# Shaping a minibinder against an HPr phosphocarrier protein

The site on this HPr family phosphocarrier protein from Oceanidesulfovibrio poses a mixed chemical problem. Its helices set arginine, lysine and glutamine beside alanine, valine and leucine, so a binder must cover nonpolar surface without stranding polar groups away from water. The structures here are modeled, and every effect on binding is a prediction drawn from them.

Target sequence: MAERKDTMENAENGDVLTARTEVRVMNEQGLHARPAAKLAQEAQKYGCEVYLVAGDERVDAKSVVDILTLAAAHGTDLVLETQGEGASEAADRLALFFRNRFEDTV

Starting binder, 81 residues: SEELAEAIQNARFALLDIIENGESEDPEAVLREVLPEEGELKGLSEEEAVAVIEKRLDAKLDEVVEKRRLEKEAKKAAKNQ

Predicted starting complex, target first:
């Protein structure tokens, strides 16, 4: 099994696989409508639950409206949390998506 | 065009999310508010058409997010009473 990065946990408590990784909003305008829609669409590709956590707020990363309620500005640190089958792969892939600012590298 | 197609896809996805959450009793009206009707983009460049769609989407999402924020504040106040 591939090992997680230093900031990631793979909790196998009970029957649910959970992965967490730290991500940062790199978009100059923050996590606004365009990147939020792209993130939610990408997250929908995975069958596991996907959440974004900012302090005490935890939102469904598959919902554009939920993501936008975080009002995450440029430079904000978030935790990407996935739960269920494939959680580890989803966390890895979505973290890469964050690093690419949710855009095509045009 | 790729940029226009992306803008429409993003808008459609976000609007369906709004509809699923019960934010509007008229789903077709919500779609018409943001998505352009046939001919509405006539004469616009791709850049102009994208800007129209994204501006409308931003405005609608801002409205929905603010409504949720106000509802959350009201719910918190009710629990503290």

The binder meets the target through helices 1 and 3. Each step mutates the incumbent, the best design so far, and is compared with it.

## Helix 1 and its neighbors on helix 3

Q: What does D17Y do on binder helix 1?

A: Predicted binding is greatly reduced. D17 hydrogen-bonds to target S63 and the backbone of target V64 and V65, whereas tyrosine only rests against S63 and V65. The ring probably covers polar groups without satisfying them.

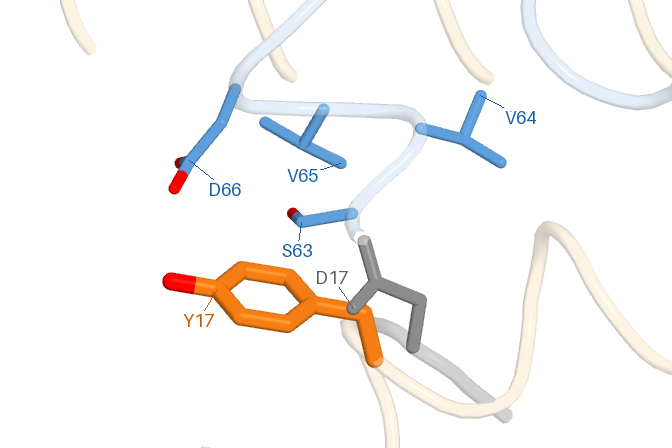
Binder D17Y near target S63, V64 and V65, with the old side chain gray, the new one orange and target residues blue. Here and below, any dashes link polar atoms that lie close in one sampled model; some don't hold up in repeat predictions, and the text doesn't count them.

Q: How do E3W on helix 1 and E54W and V64Q on helix 3 fare together?

A: The calculation strongly disfavors them. W54 lies against target R34, but W3, like E3, finds no steady partner, and Q64 loosens the binder's hold on target V65. Binder Q9 also loses its hydrogen bond to target Q41. Blame cannot be divided.

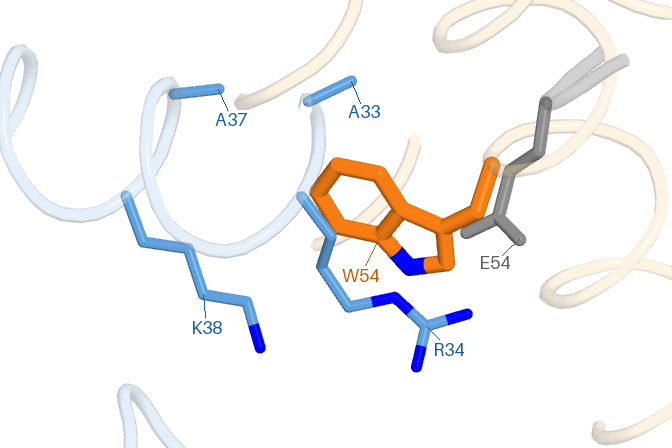
Binder E54W beside target A33, R34, A37 and K38.

Q: What comes of N10A on helix 1 with E54D?

A: Predicted binding is improved, and this becomes the incumbent. A10 trades asparagine's contacts with target A37 and Q41 for packing on R34. D54 forms a salt bridge with that arginine, which E54 only grazed. Better seating of R34 may outweigh D17's lost bonds to target S63 and V65, though neither mutation is isolated.

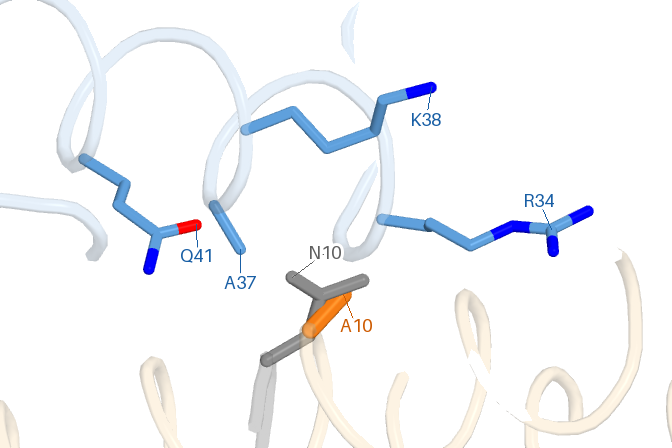
Binder N10A among target R34, A37, K38 and Q41.

Q: What about E6D, also on helix 1?

A: The design is more likely to bind, by the model, so D6 is carried forward. Glutamate paired with target K38, while aspartate pairs with both K38 and R34. The shorter acid seems better placed between these positive charges.

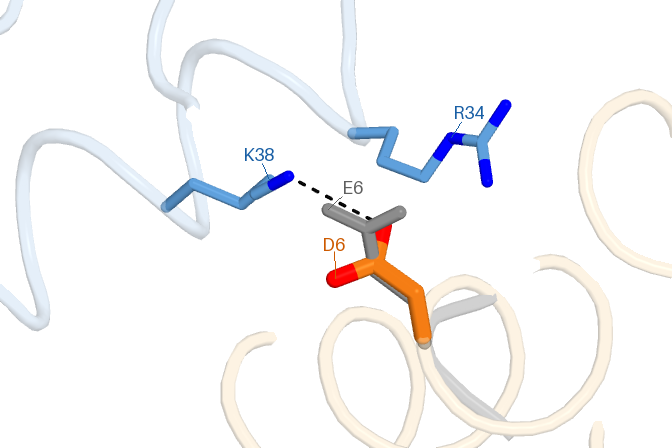
Binder E6D with target R34 and K38.

Q: What happens with L57F on helix 3?

A: Predicted binding drops sharply. Leucine touches target A33, and phenylalanine extends to R34 and A37 as well. The wider contact does not explain the loss.

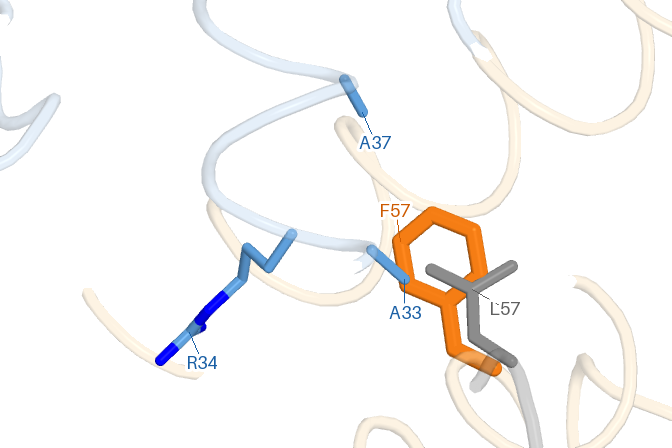
Binder L57F next to target A33, R34 and A37.

Q: How does helix 1 take A7I, F13W and A14S?

A: The set is heavily disfavored by the calculation. I7 and S14 keep their predecessors' contacts with target R34 and V64, respectively. W13 holds Q41 and Q44 but gives up A37, A40 and V64, and binder D54 loses its salt bridge. Tryptophan may fit poorly, but it is not tested alone.

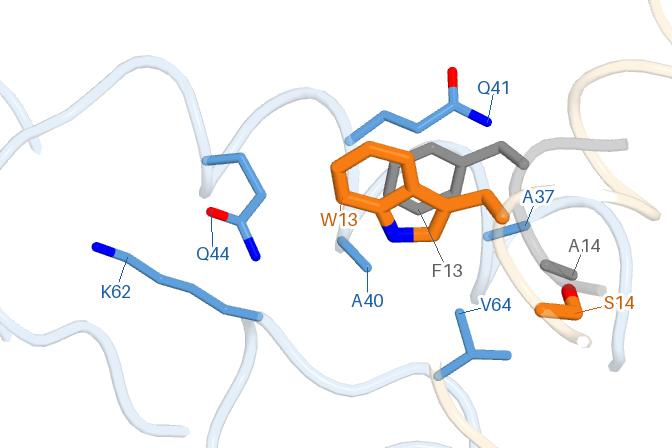
Binder F13W and A14S near target A37, A40, Q41, Q44 and V64.

## The rim and the arginine contact

Q: What follows from E3D with the loop mutation E23R?

A: Predicted binding is reduced. D3 keeps the salt bridge that E3 now makes with target R34 and adds a hydrogen bond involving backbone. R23 loses glutamate's faint touch on target V65, and binder Q9 releases target Q41. Either mutation could be responsible.

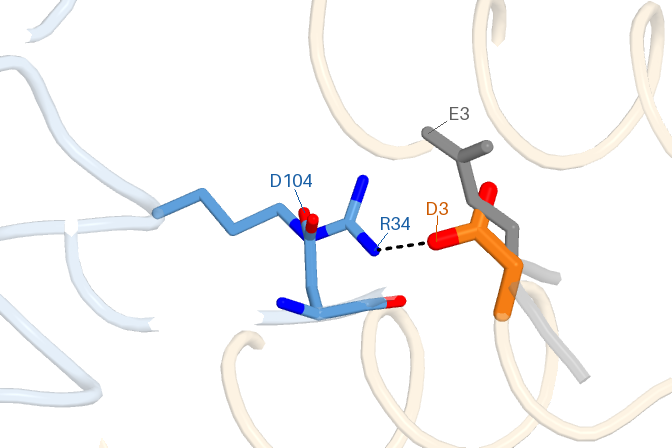
Binder E3D with target R34 and D104.

Q: And D17E paired with L61V on helix 3?

A: Predicted binding is essentially unchanged, so the incumbent stays. E17 keeps aspartate's bond to the target V64 backbone and regains those to S63 and V65. V61, like leucine, contacts target A33 and L68. Both may be neutral, or their effects may cancel.

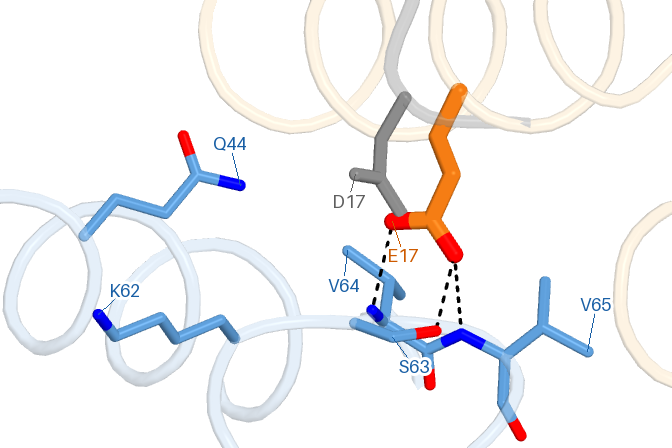
Binder D17E beside target S63, V64 and V65.

Q: What is the effect of V50F on helix 3?

A: By the model, binding becomes far less likely. Valine brushes target R34, phenylalanine has no lasting target contact, and binder Q9 loses its bond to target Q41. The bulk may disturb how the helices sit.

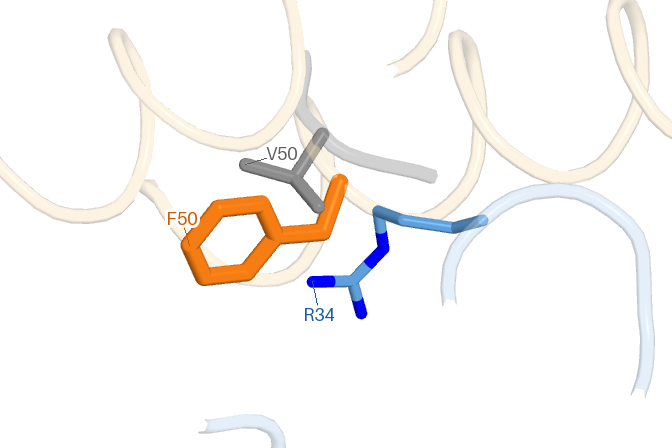
Binder V50F and target R34.

Q: How does A7K fare on helix 1?

A: Predicted binding is greatly reduced. Alanine sits against target R34, while the lysine variant cannot be placed reliably on the target. A long, positive side chain would plausibly crowd and repel the arginine.

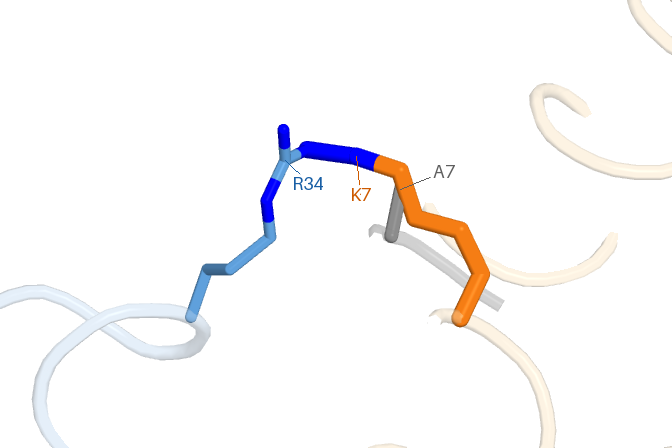
Binder A7K and target R34.

Q: What if E3A and D17E come with D58Y on helix 3?

A: The calculation weighs heavily against them. A3 gives up the salt bridge to target R34, and E17 bonds as it did before. Y58 merely skims target A33, forfeiting aspartate's hydrogen bonds to H32 and the A33 backbone. As D17E was tolerated earlier, suspicion falls on the lost acids.

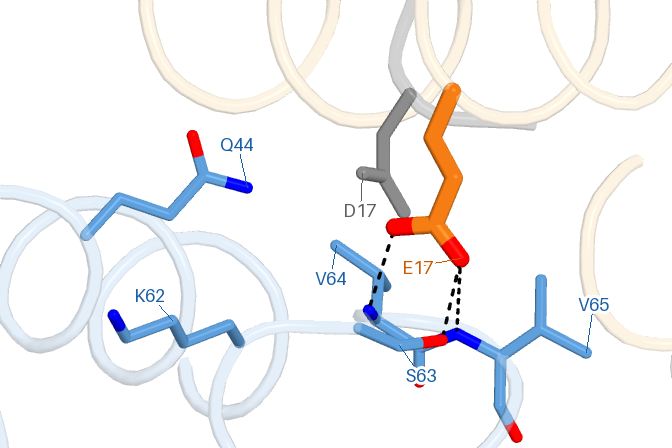
Binder D17E near target K62, S63, V64 and V65.

Q: What does the loop mutation E23S do alone?

A: The design is less likely to bind, by the model. Glutamate scarcely reaches target V65, and serine makes no stable contact. E23R also removed this charge, which may matter, but so faint a contact explains little.

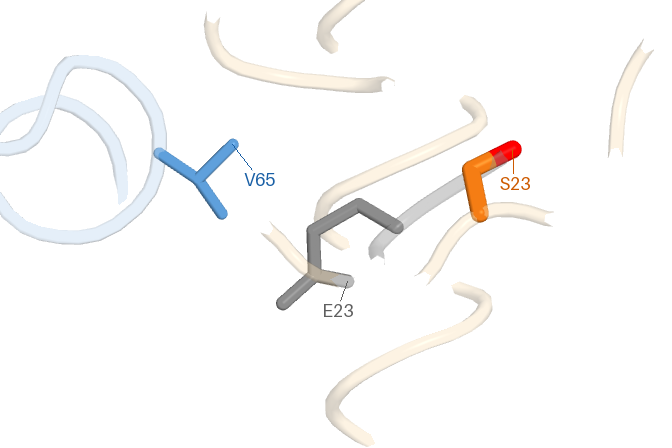
Binder E23S and target V65.

Q: Where does D54R lead?

A: Predicted binding falls steeply. A salt bridge to target R34 gives way to neighboring positive charges, and binder E3 and A7 lose hold of R34 too. Repulsion is the likely cause.

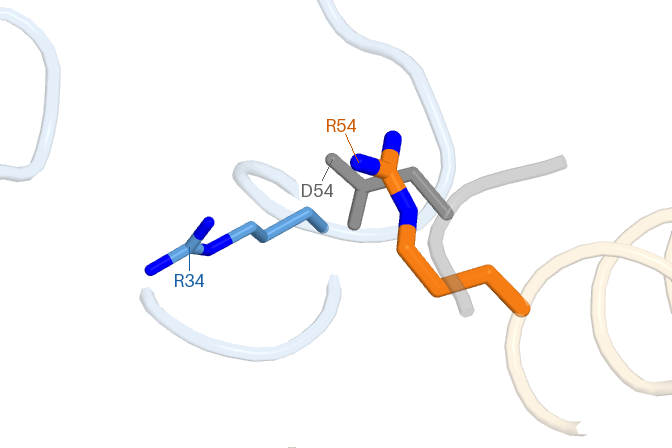
Binder D54R and target R34.

## The nonpolar patch and its borders

Q: How do F13Y and helix 3's R68H perform?

A: They are strongly disfavored by the calculation. Y13 keeps target A40, Q41 and V64 but loses A37 and Q44. H68 still lies on target V65, without arginine's salt bridge to D66. An awkward hydroxyl, the missing charge or both could be at fault.

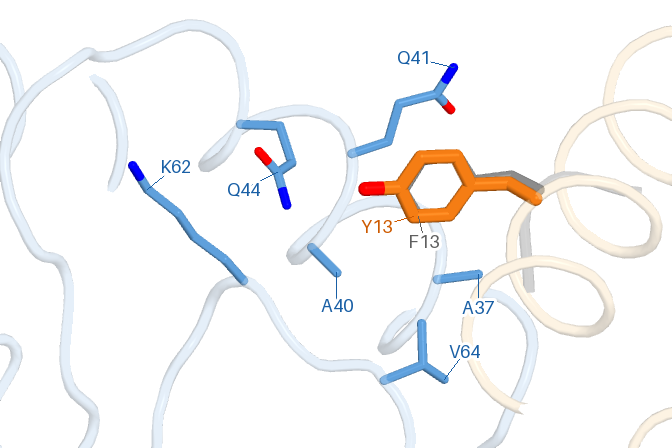
Binder F13Y among target A37, A40, Q41, Q44 and V64.

Q: What results from D54T with L57V?

A: Binding is much less likely, by the model. T54 cannot pair with the charge of target R34, V57 no longer reaches target A33, and binder E3 and A7 slip off R34. This echoes D54R, though the valine may contribute.

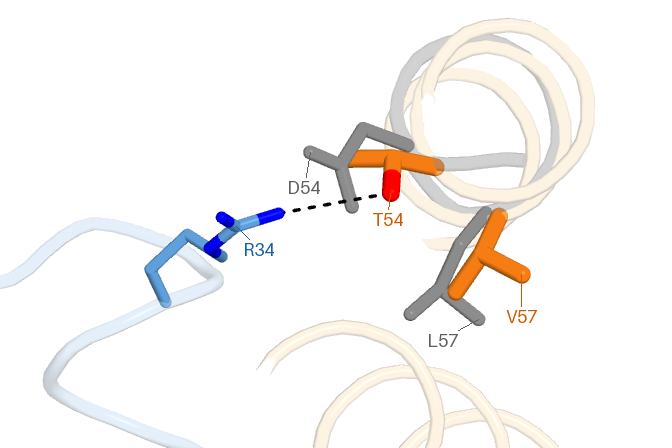
Binder D54T and L57V near target R34, with the old binder laid onto the new pose.

Q: What happens when D17Q, L57F and L61M are combined?

A: Predicted binding is improved, and the new incumbent keeps all three. Q17 retains the bond to the target V64 backbone and adds the K62 backbone, perhaps because an amide can donate hydrogen bonds as well as accept them. M61 adds target V64 to leucine's contacts with A33 and L68. F57 spans the same target residues as when it was disfavored alone, so its effect apparently depends on the accompanying mutations.

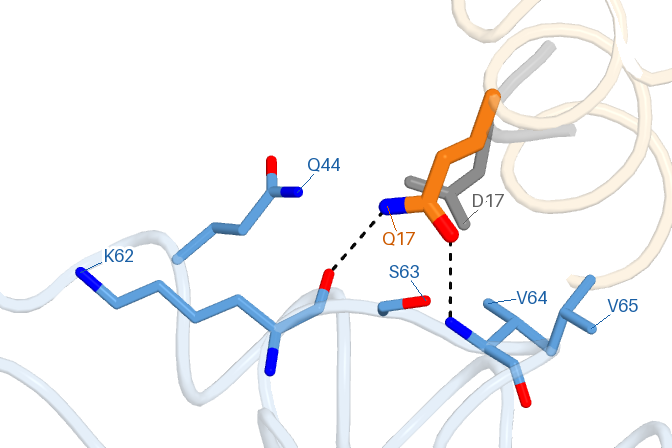
Binder D17Q beside target K62, S63 and V64.

Q: What about Q17L with M61F?

A: A large reduction in binding is predicted. Leucine cannot make glutamine's hydrogen bonds to the target backbone. F61 adds target V65 to methionine's contacts, but binder F13 lifts off target A37 and V64. Lost polar pairing and crowding are both plausible.

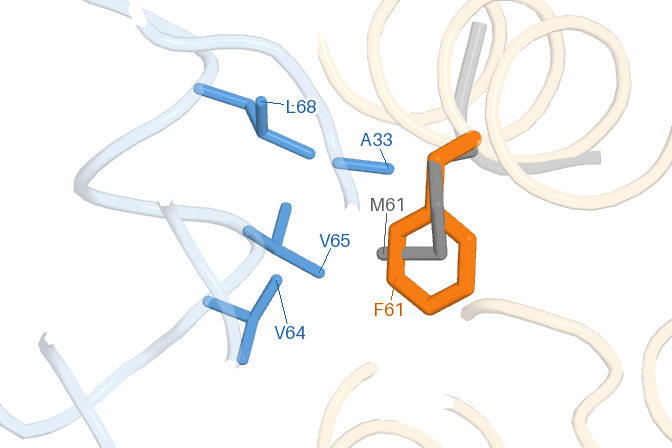
Binder M61F among target A33, V64, V65 and L68.

Q: How do A14V and E23D work out?

A: The calculation disfavors the pair by a wide margin. V14 reaches target A37 as well as V64, but binder M61 loses target V64 and binder I18 loses target V65. D23 remains as marginal as glutamate. Valine may wedge the surfaces apart, although other changes at binder position 23 also accompanied losses.

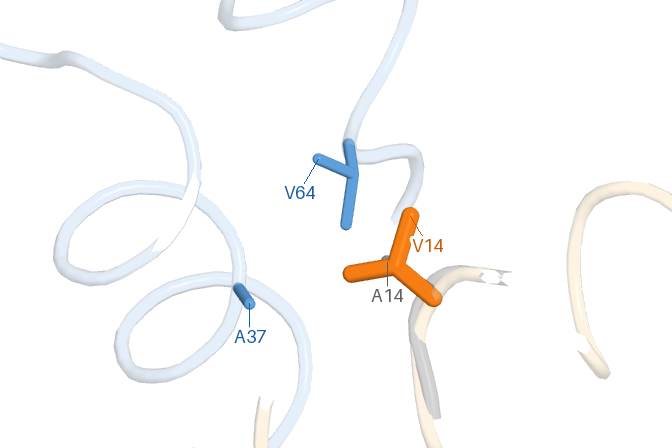
Binder A14V with target A37 and V64.

Q: What is the outcome of E3A with D54E?

A: Predicted binding holds about level, and the incumbent is retained. E54 preserves the salt bridge to target R34, while A3 drops its own and binder A7 and A10 stop packing there. E3 thus seems dispensable here, which points toward D58Y in the earlier step containing E3A.

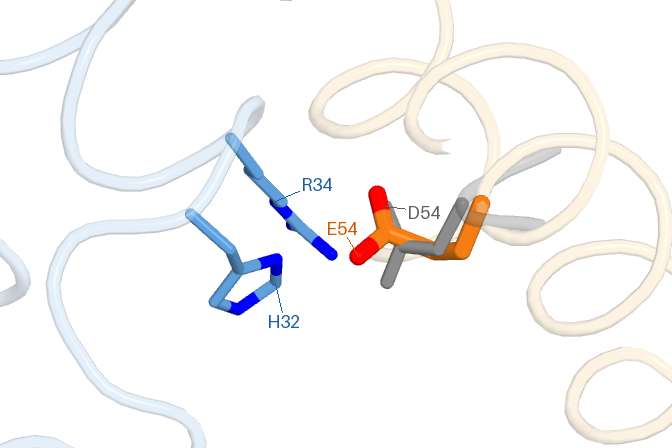
Binder D54E with target H32 and R34.

## What the target asks of a binder

The best design carries E6D, N10A, D17Q, E54D, L57F and L61M. Its modeled interface is confident, and its predicted binding is greatly improved over the start.

Final sequence: SEELADAIQAARFALLQIIENGESEDPEAVLREVLPEEGELKGLSEEEAVAVIDKRFDAKMDEVVEKRRLEKEAKKAAKNQ

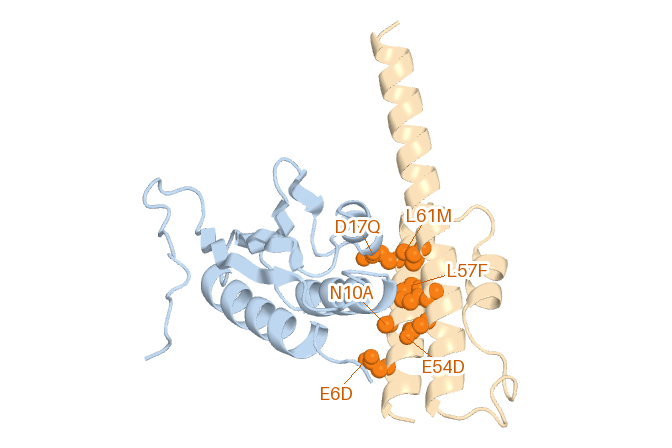
The final complex, with the target pale blue, the binder pale orange and side chains that differ from the start as orange spheres.

Around target R34 and K38, the predictions favor aspartate at binder position 6, an acid at 54 and small residues at 7 and 10. They also favor retaining binder D58 against target H32, Q9 against Q41 and R68 against D66, though none is tested alone.

Over the nonpolar patch of target A33, A37, A40, V64 and L68, they favor binder F13 and a small A14, with F57 supported only alongside Q17 and M61. Binder V64 and V65 cover target V65, L68 and T69. Binder position 17 appears to need a polar side chain that bonds to the backbone around target K62 to V64.

The calculations argue against positive charge near target R34, replacing binder E23, and assuming that more bulk or more contact means tighter binding.